User: How can a binder grip a mostly helical site where nonpolar side chains, which favor burial, lie beside acidic ones, which need water or a polar partner? The target is a predicted peroxiredoxin from Thiotrichales, and the binder is a 79-residue minibinder.

Target: MDNYLAPRHCVVILTTGNEDAGKRATLAFSAACSAIAMDMNSHVFLVGDGSFWAYEGHTHGIHAPGFPPLEELVSNYLELEGKLYICSACDQVCSLLPAKNHLPTKRAGVEPRGLASVLHYTINGSAITF

Starting binder: SSFLFLRVARPTPEKIRYSVDFLRDGELLRAKAVYNKKKNRLTIVAFERGAIRFFTFTARAKSDEPLELELSRRSRRRR

Modelled complex:
């Protein structure tokens, strides 16, 4: 038996990397945590330049005014069982770059997913892009 | 001090999810929480005055029944 409710999905698509000092990533993970607090099934989909955030250490030192630090947002998001995906195509492209200086460790809890599975969640939900 | 009133628990092998009513500074907040069994940590997310807030407690399960948690106080400063 499920939770008696069919909670809606909230899909957060994060397309930007570190070019804005993590401002949009901060907004994206704040929205994703807010969805959890509102009893939604929260999904963060890292695509394109946003795949930067899939790797350990990349959130360190980012603290936009008026928001929690980005590492706190991501860590709590995952602790609260928020879902975090990296686009499968983007992950494969990163894996094909020269290995020595390319292979930062992927953050625990990041799962590869194709775009179609992300779009499936929007059938009973909404999507927000950053 | 803070008080938690647990409404729903959904256990998994490693974590327990709660819908909680979180009394904070005289205001009752509807919130979600997860207890991490390995870390002895309860993490709470709630809205307070229109912003998300996180609260973290060291917590220890007292039994396997509807979970009773022994909490240590922690406060969290916003930046």
């Amino acid at each position: 038996m499920d939770n008696y409710l069919a909670p809606r999905h909230c899909v957060v698509i994060l397309t930007t990397g570190n070019e804005d000092a993590g401002k949009r990533a901060t907004l994206a993970f704040s929205a994703a945590c807010s969805a959890i607090a509102m009893d939604m099934n929260s999904h963060v989909f890292l695509v394109g330049d946003g795949s930067f955030w899939a790797y350990e250490g990349h959130t360190h030192g980012i603290h936009a005014p008026g928001f929690p630090p980005l590492e706190e947002l991501v860590s709590n998001y995952l602790e609260l069982e928020g879902k975090l995906y990296i686009c499968s195509a983007c992950d494969q492209v990163c894996s094909l770059l020269p290995a020595k200086n390319h292979l930062p460790t992927k953050r625990a809890g990041v799962e590869p997913r194709g775009l179609a599975s992300v779009l499936h969640y929007t059938i009973n939900g909404s999507a927000i892009t950053f | 001090s803070s008080f938690l009133f647990l409404r729903v628990a959904r256990p998994t092998p490693e974590k327990i999810r709660y819908s909680v009513d979180f009394l904070r500074d005289g205001e009752l907040l509807r919130a979600k929480a997860v207890y991490n069994k390995k870390k002895n940590r309860l993490t709470i997310v709630a809205f307070e005055r229109g912003a998300i807030r996180f609260f973290t407690f060291t917590a220890r399960a007292k039994s396997d029944e509807p979970l009773e948690l022994e909490l240590s106080r922690r406060s969290r400063r916003r930046r």

Reply: It has to cover the nonpolar surface without stranding those charges. Here the binder offers a sheet. Its V45, F47, I52 and F54 lie against target helix residues including C33, S34, A37, M38, L73 and L80, while its K15, R17, K32 and K39 meet the target's D39, E79 and E81. All structures and outcomes here are computed, with binding judged from how well each predicted interface scores, and nothing is measured.

User: Taking the starting binder as the parent, what do R17Y, V34Y, T43M and F54W do?

Reply: The design ranks far lower. No reliable pose emerges, so its contacts are unknown. In the parent, R17 pairs with target E81, while V34, T43 and F54 all touch target L80. Enlarging those three together may crowd the surface.

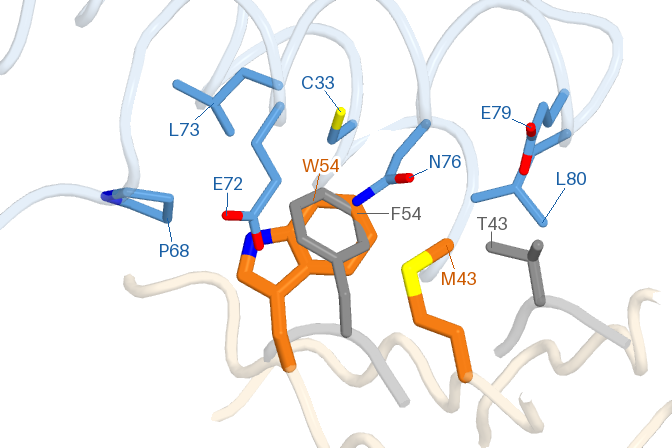
F54W and T43M near target C33, L73 and L80, with old side chains gray, new ones orange and target residues blue. Only one of the repeated predictions is pictured each time, with dashes for its possible hydrogen bonds; a bond that most other predictions lack is treated as absent in the text.

User: What about A33G with F47L?

Reply: This pair ranks higher and becomes the parent. On strand 4, leucine covers target S34, A37 and M38 as phenylalanine did, and binder V45 now reaches target I36, though F54 loses target L80. G33, like the alanine, only grazes L80. A smaller hydrophobe may let the sheet settle better, but either mutation could be responsible.

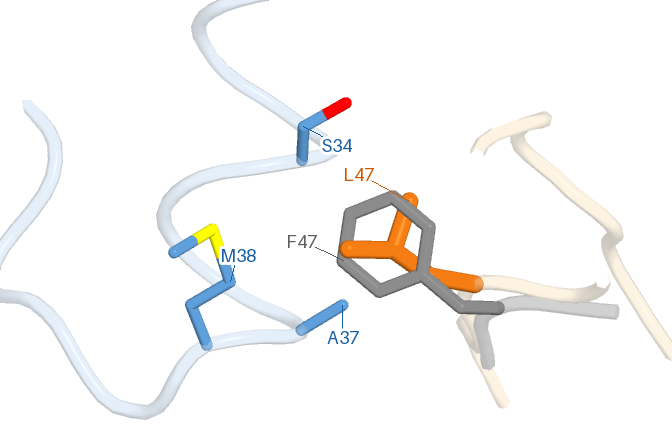
F47L beside target S34, A37 and M38.

User: And R10K, R17E, N36L and A46V?

Reply: They score far below the parent. R17E turns a salt bridge with target E81 into a meeting of like charges, and N36L removes a hydrogen bond to target E79. Both plausibly hurt, even though binder K15 switches from E79 to E81. Positions 10 and 46 make little contact before or after.

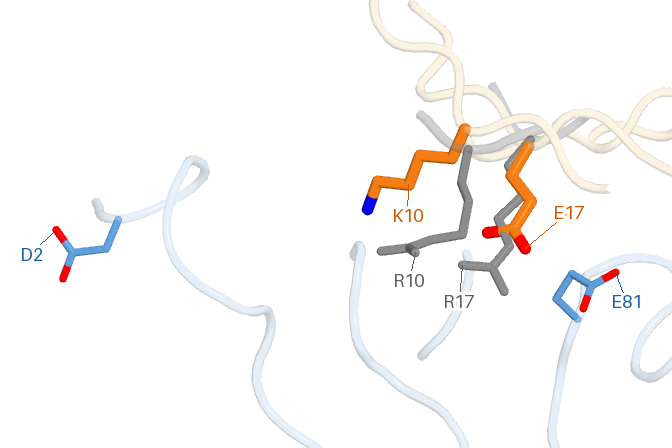
R17E and R10K with target D2 and E81.

User: How do A31V, K32L, N36L and F54H fare?

Reply: Far worse in rank, with no dependable pose. Leucines cannot reproduce the parent's K32 salt bridge to target D39 or its N36 hydrogen bond to target E79. Histidine is also more polar than the phenylalanine lying against target C33, P68 and L73.

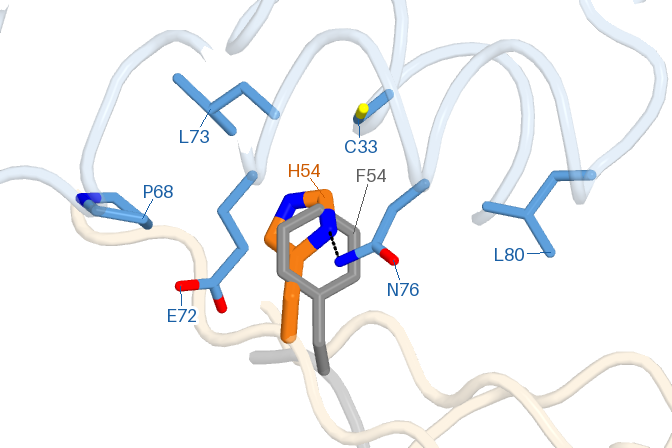
F54H with target C33, P68, L73 and L80.

User: Suppose the mutations are V34N and L47I.

Reply: That gives a poorer predicted binder. Binder N34 still touches target L80 and adds a hydrogen bond to the target's E79 backbone, but binder K15 loses its salt bridge to E79. Isoleucine meets the same residues as leucine. The cost may be that lost bridge, a polar amide against L80, or isoleucine's different branching.

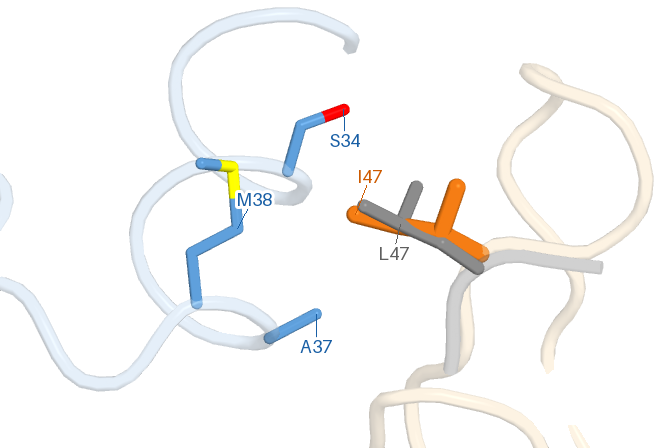
L47I against target S34, A37 and M38.

User: What happens with K15I, A46E, I52L and F54Y?

Reply: The design ranks far worse and cannot be placed with confidence. Isoleucine cannot make the polar bonds between binder K15 and target E79. The strand 5 mutations also reshape both side chains lying on target C33, so several causes are possible.

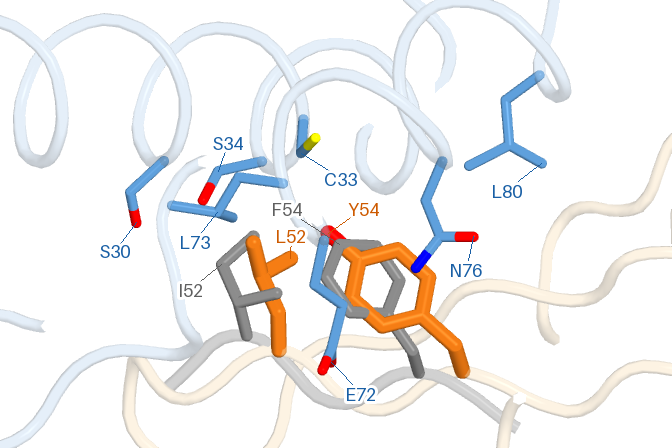
F54Y and I52L near target S30, C33, S34 and L73.

User: And K15Y, V34M, I52L and F54S?

Reply: This is a much poorer predicted binder. Serine at 54 hydrogen-bonds to target E72 but gives up the ring's packing on target C33, P68, L73 and N76. Binder Y15 only brushes target E79, and L52 loses target S34. The wider reach of binder M34, across target E79 to E81, apparently cannot compensate.

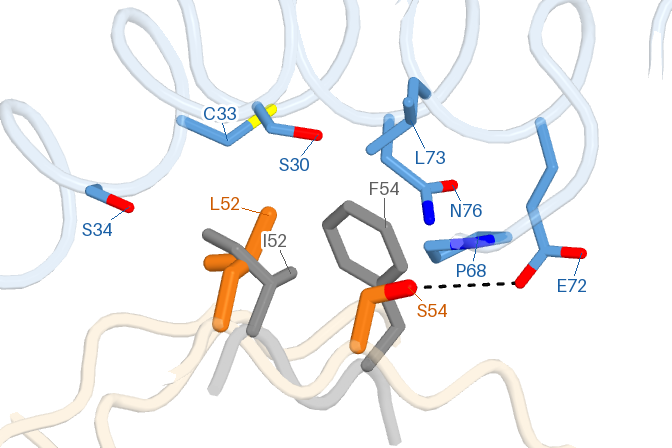
F54S and I52L with target S30, C33, E72 and L73.

User: What comes of A9E, R17K, A51R and I52V?

Reply: The design scores above the parent and replaces it. R51 gains a hydrogen bond to the target's G66 backbone, and the smaller V52 still covers target S30, C33 and S34. Those may outweigh E9 sitting near the like-charged target D39 and K17 giving up the salt bridge to target E81, though no mutation is tested alone.

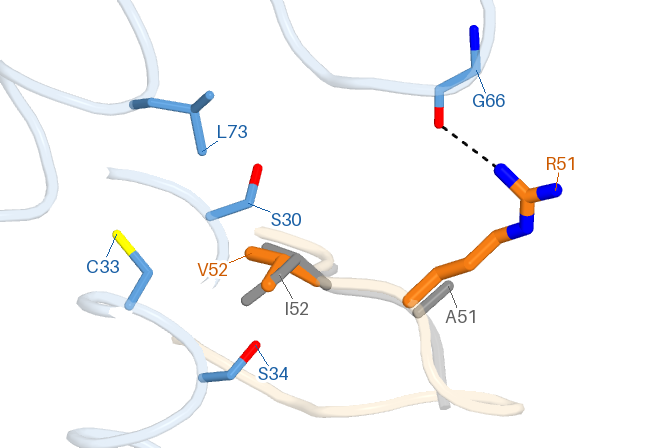
I52V and A51R with target S30, C33, S34 and G66.

User: How about R30Y, V45I, L47N and F54M?

Reply: They rank far lower. Binder Y30 loses the arginine's hydrogen bond to the target's M38 backbone, I45 loses target I36 and A37, and N47 hardly meets the patch that leucine covered. M54 lets go of target C33 and L80. The sheet seems to loosen from the nonpolar surface.

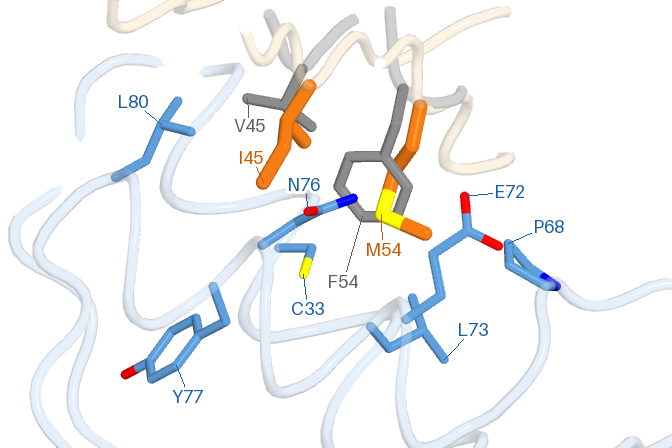
F54M and V45I near target C33, L73, N76 and L80.

User: What of R10Y, G33W, N36Y and F54Y?

Reply: This combination scores far below the parent, without a trustworthy pose. In this parent R10 pairs with target E81, which tyrosine cannot do by charge. Large rings replacing binder G33 and N36, near target L80 and E79, may also obstruct the fit.

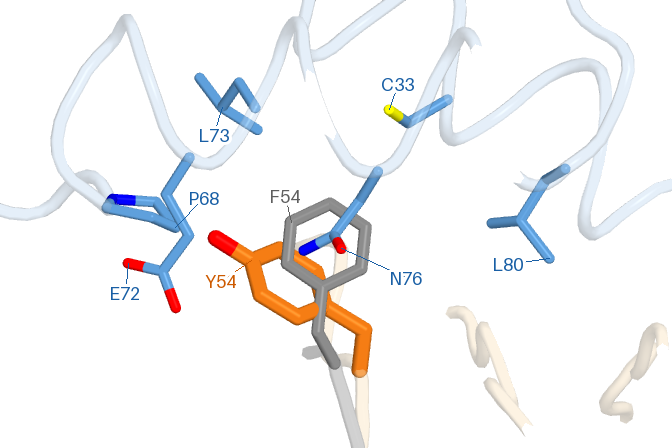
F54Y with target C33, P68, L73 and L80.

User: And V45S, L47Y, R51N and F54Y?

Reply: The ranking is far worse, and the pose is uncertain. Three nonpolar side chains that cover target C33, A37, M38 and L80 each acquire a hydroxyl, which is costly to bury without a partner. The arginine that reaches target G66 goes too.

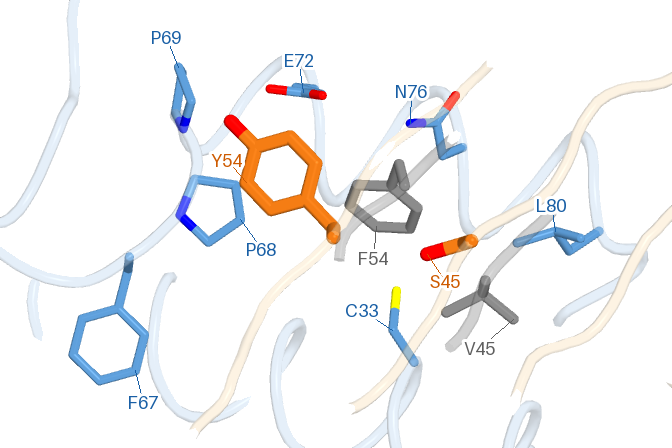
F54Y and V45S, laid onto the parent's pose, near target C33, P68 and L80.

User: What do T58Q and R79N do?

Reply: The design ranks about level with the parent, which stays. Neither binder position has a steady contact beforehand, and afterward the loop residue N79 merely skims target F67, consistent with both lying outside the main interface.

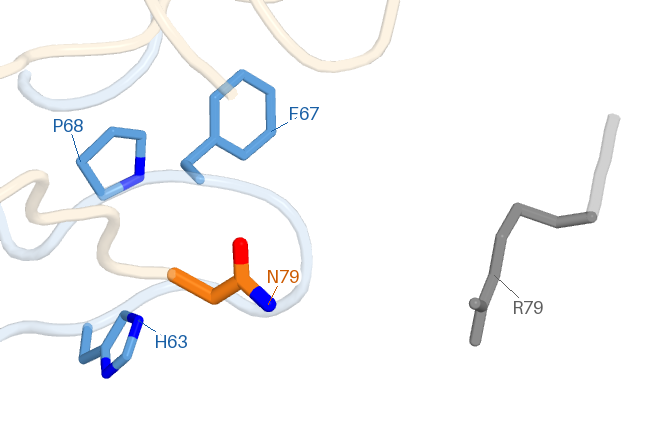
R79N near target H63, F67 and P68, with the parent laid onto the new pose.

User: How do R30I, V34F, N36K and L47W compare?

Reply: They make a far poorer predicted binder. Binder F34 touches more of the target and K36 forms a salt bridge with target E79, but binder K39 loses its own bridge there. I30 drops the hydrogen bond to target M38, and W47 loses target A37. The bulky rings may hold the sheet away.

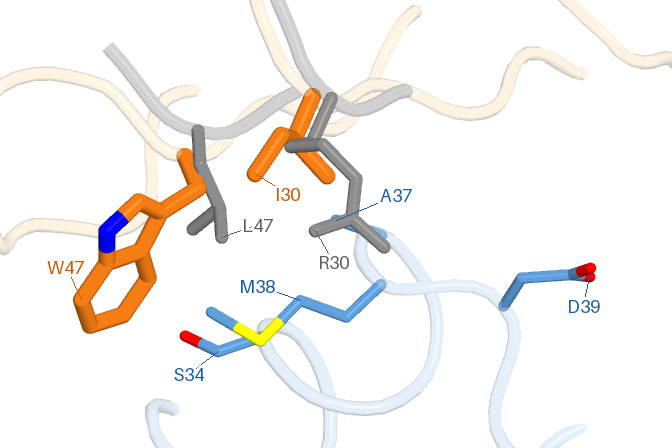
L47W and R30I with target S34, A37, M38 and D39.

User: What about K15R, R30G, K39E and F54M?

Reply: The design ranks much lower. R15 keeps the lysine's bonds to target E79, but reversing the charge at binder position 39 removes another salt bridge to it. Binder G30 loses target M38, and methionine at 54 again misses target C33 and L80, perhaps a poor substitute for a flat ring.

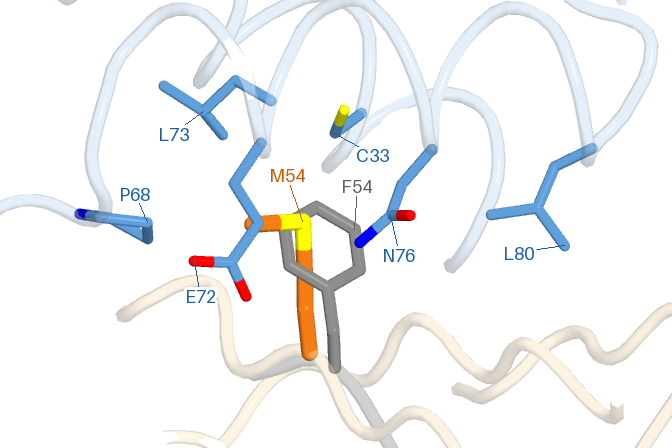
F54M among target C33, P68, L73 and L80.

User: And A31G, N40R, S63K and L69A?

Reply: This is a better predicted binder and becomes the parent. The contacts do not explain why. Position 31 only grazes target A37 before and after, and the others make no steady contact. Binder V34 gains target E81, while K15 loses its hold on target E79 and E81.

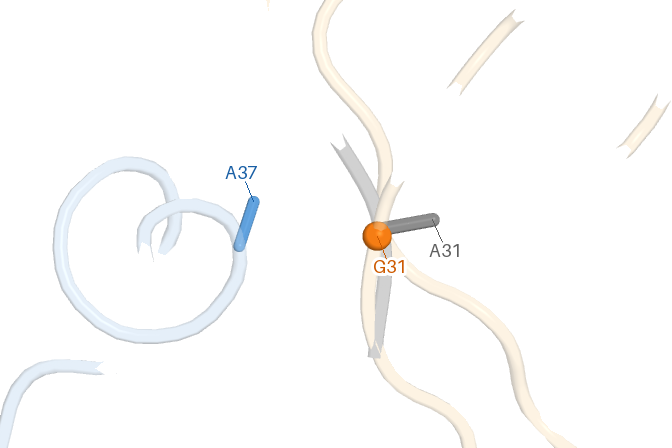
A31G beside target A37.

User: What is the effect of V45I, A46R, V52A and F54Y?

Reply: They score well below the parent, a large drop. Y54 hydrogen-bonds to target E72 but leaves target C33, A52 keeps only target S34, and I45 loses target I36. R46 stays marginal. As with serine at 54, a new bond to E72 accompanies lost packing and does not appear to repay it.

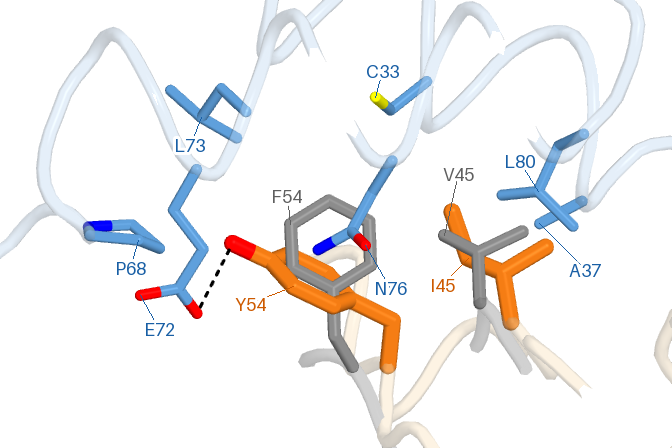
F54Y and V45I with target C33, A37, E72 and L80.

User: How about R10N with R51V?

Reply: The pair ranks lower. N10 loses the salt bridge to target E81, although binder K17 forms one instead, and V51 loses what is by now only a faint touch on target G66. Removing two positive charges may matter against an acidic site, but their effects cannot be separated.

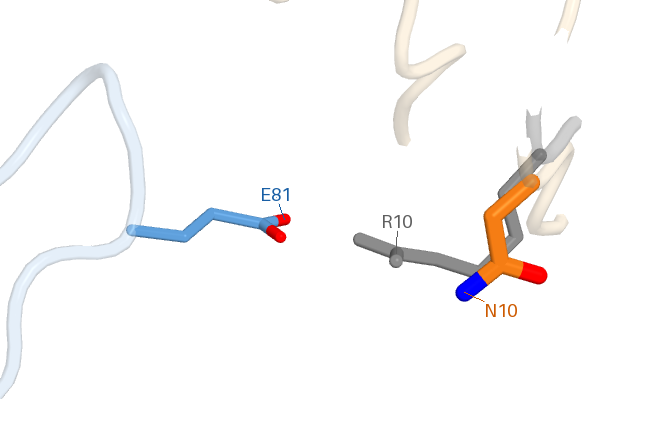
R10N near target E81.

User: And R10Y, K15P, T43V and L47W?

Reply: The design ranks far worse. Y10 leaves target E81, and W47 keeps only target M38. V43 adds contact with target E79, but binder N36 and K39 lose their bonds to it, despite new salt bridges from binder K17 and R41. Proline may also distort strand 2.

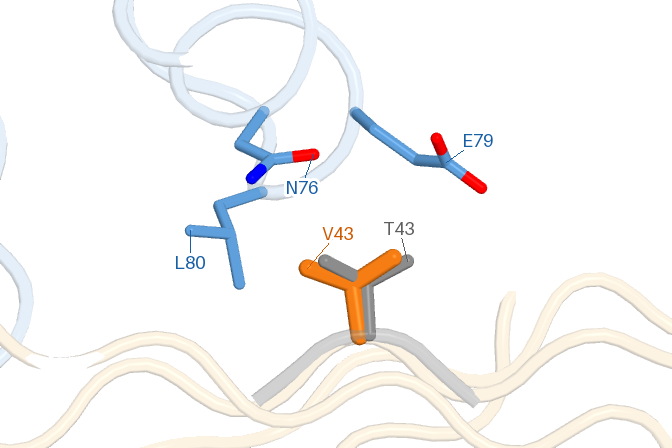
T43V with target N76, E79 and L80.

User: Which design comes out best, and what does this target want?

Reply: The best carries A33G and F47L, then A9E, R17K, A51R and I52V, then A31G, N40R, S63K and L69A. It ranks far above the start, with a confidently predicted interface.

Final binder: SSFLFLRVERPTPEKIKYSVDFLRDGELLRGKGVYNKKKRRLTIVALERGRVRFFTFTARAKKDEPLEAELSRRSRRRR

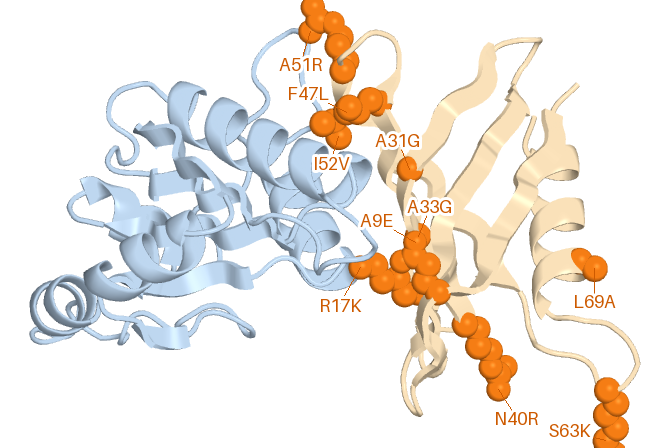
The final complex, with the target pale blue, the binder pale orange and side chains that differ from the start as orange spheres.

The predictions favor a compact nonpolar center on the binder: V45 against target C33, I36, A37 and L80, L47 over target S34, A37 and M38, and V52 on target S30, C33 and S34. Beside them, F54 spans target C33, P68, E72, L73 and N76. Every design replacing it ranks far lower, though always with other mutations present. The binder's small V34 and T43 cover target L80.

Around that center, the predictions favor positive or hydrogen-bonding partners for the acids: binder R10 for target E81, K32 for target D39, and N36 and K39 for target E79. They weigh against bulky rings at binder positions 34 and 47, polar side chains in the center, acids in place of the positive residues facing target E79 or E81, and trading nonpolar packing for an extra hydrogen bond.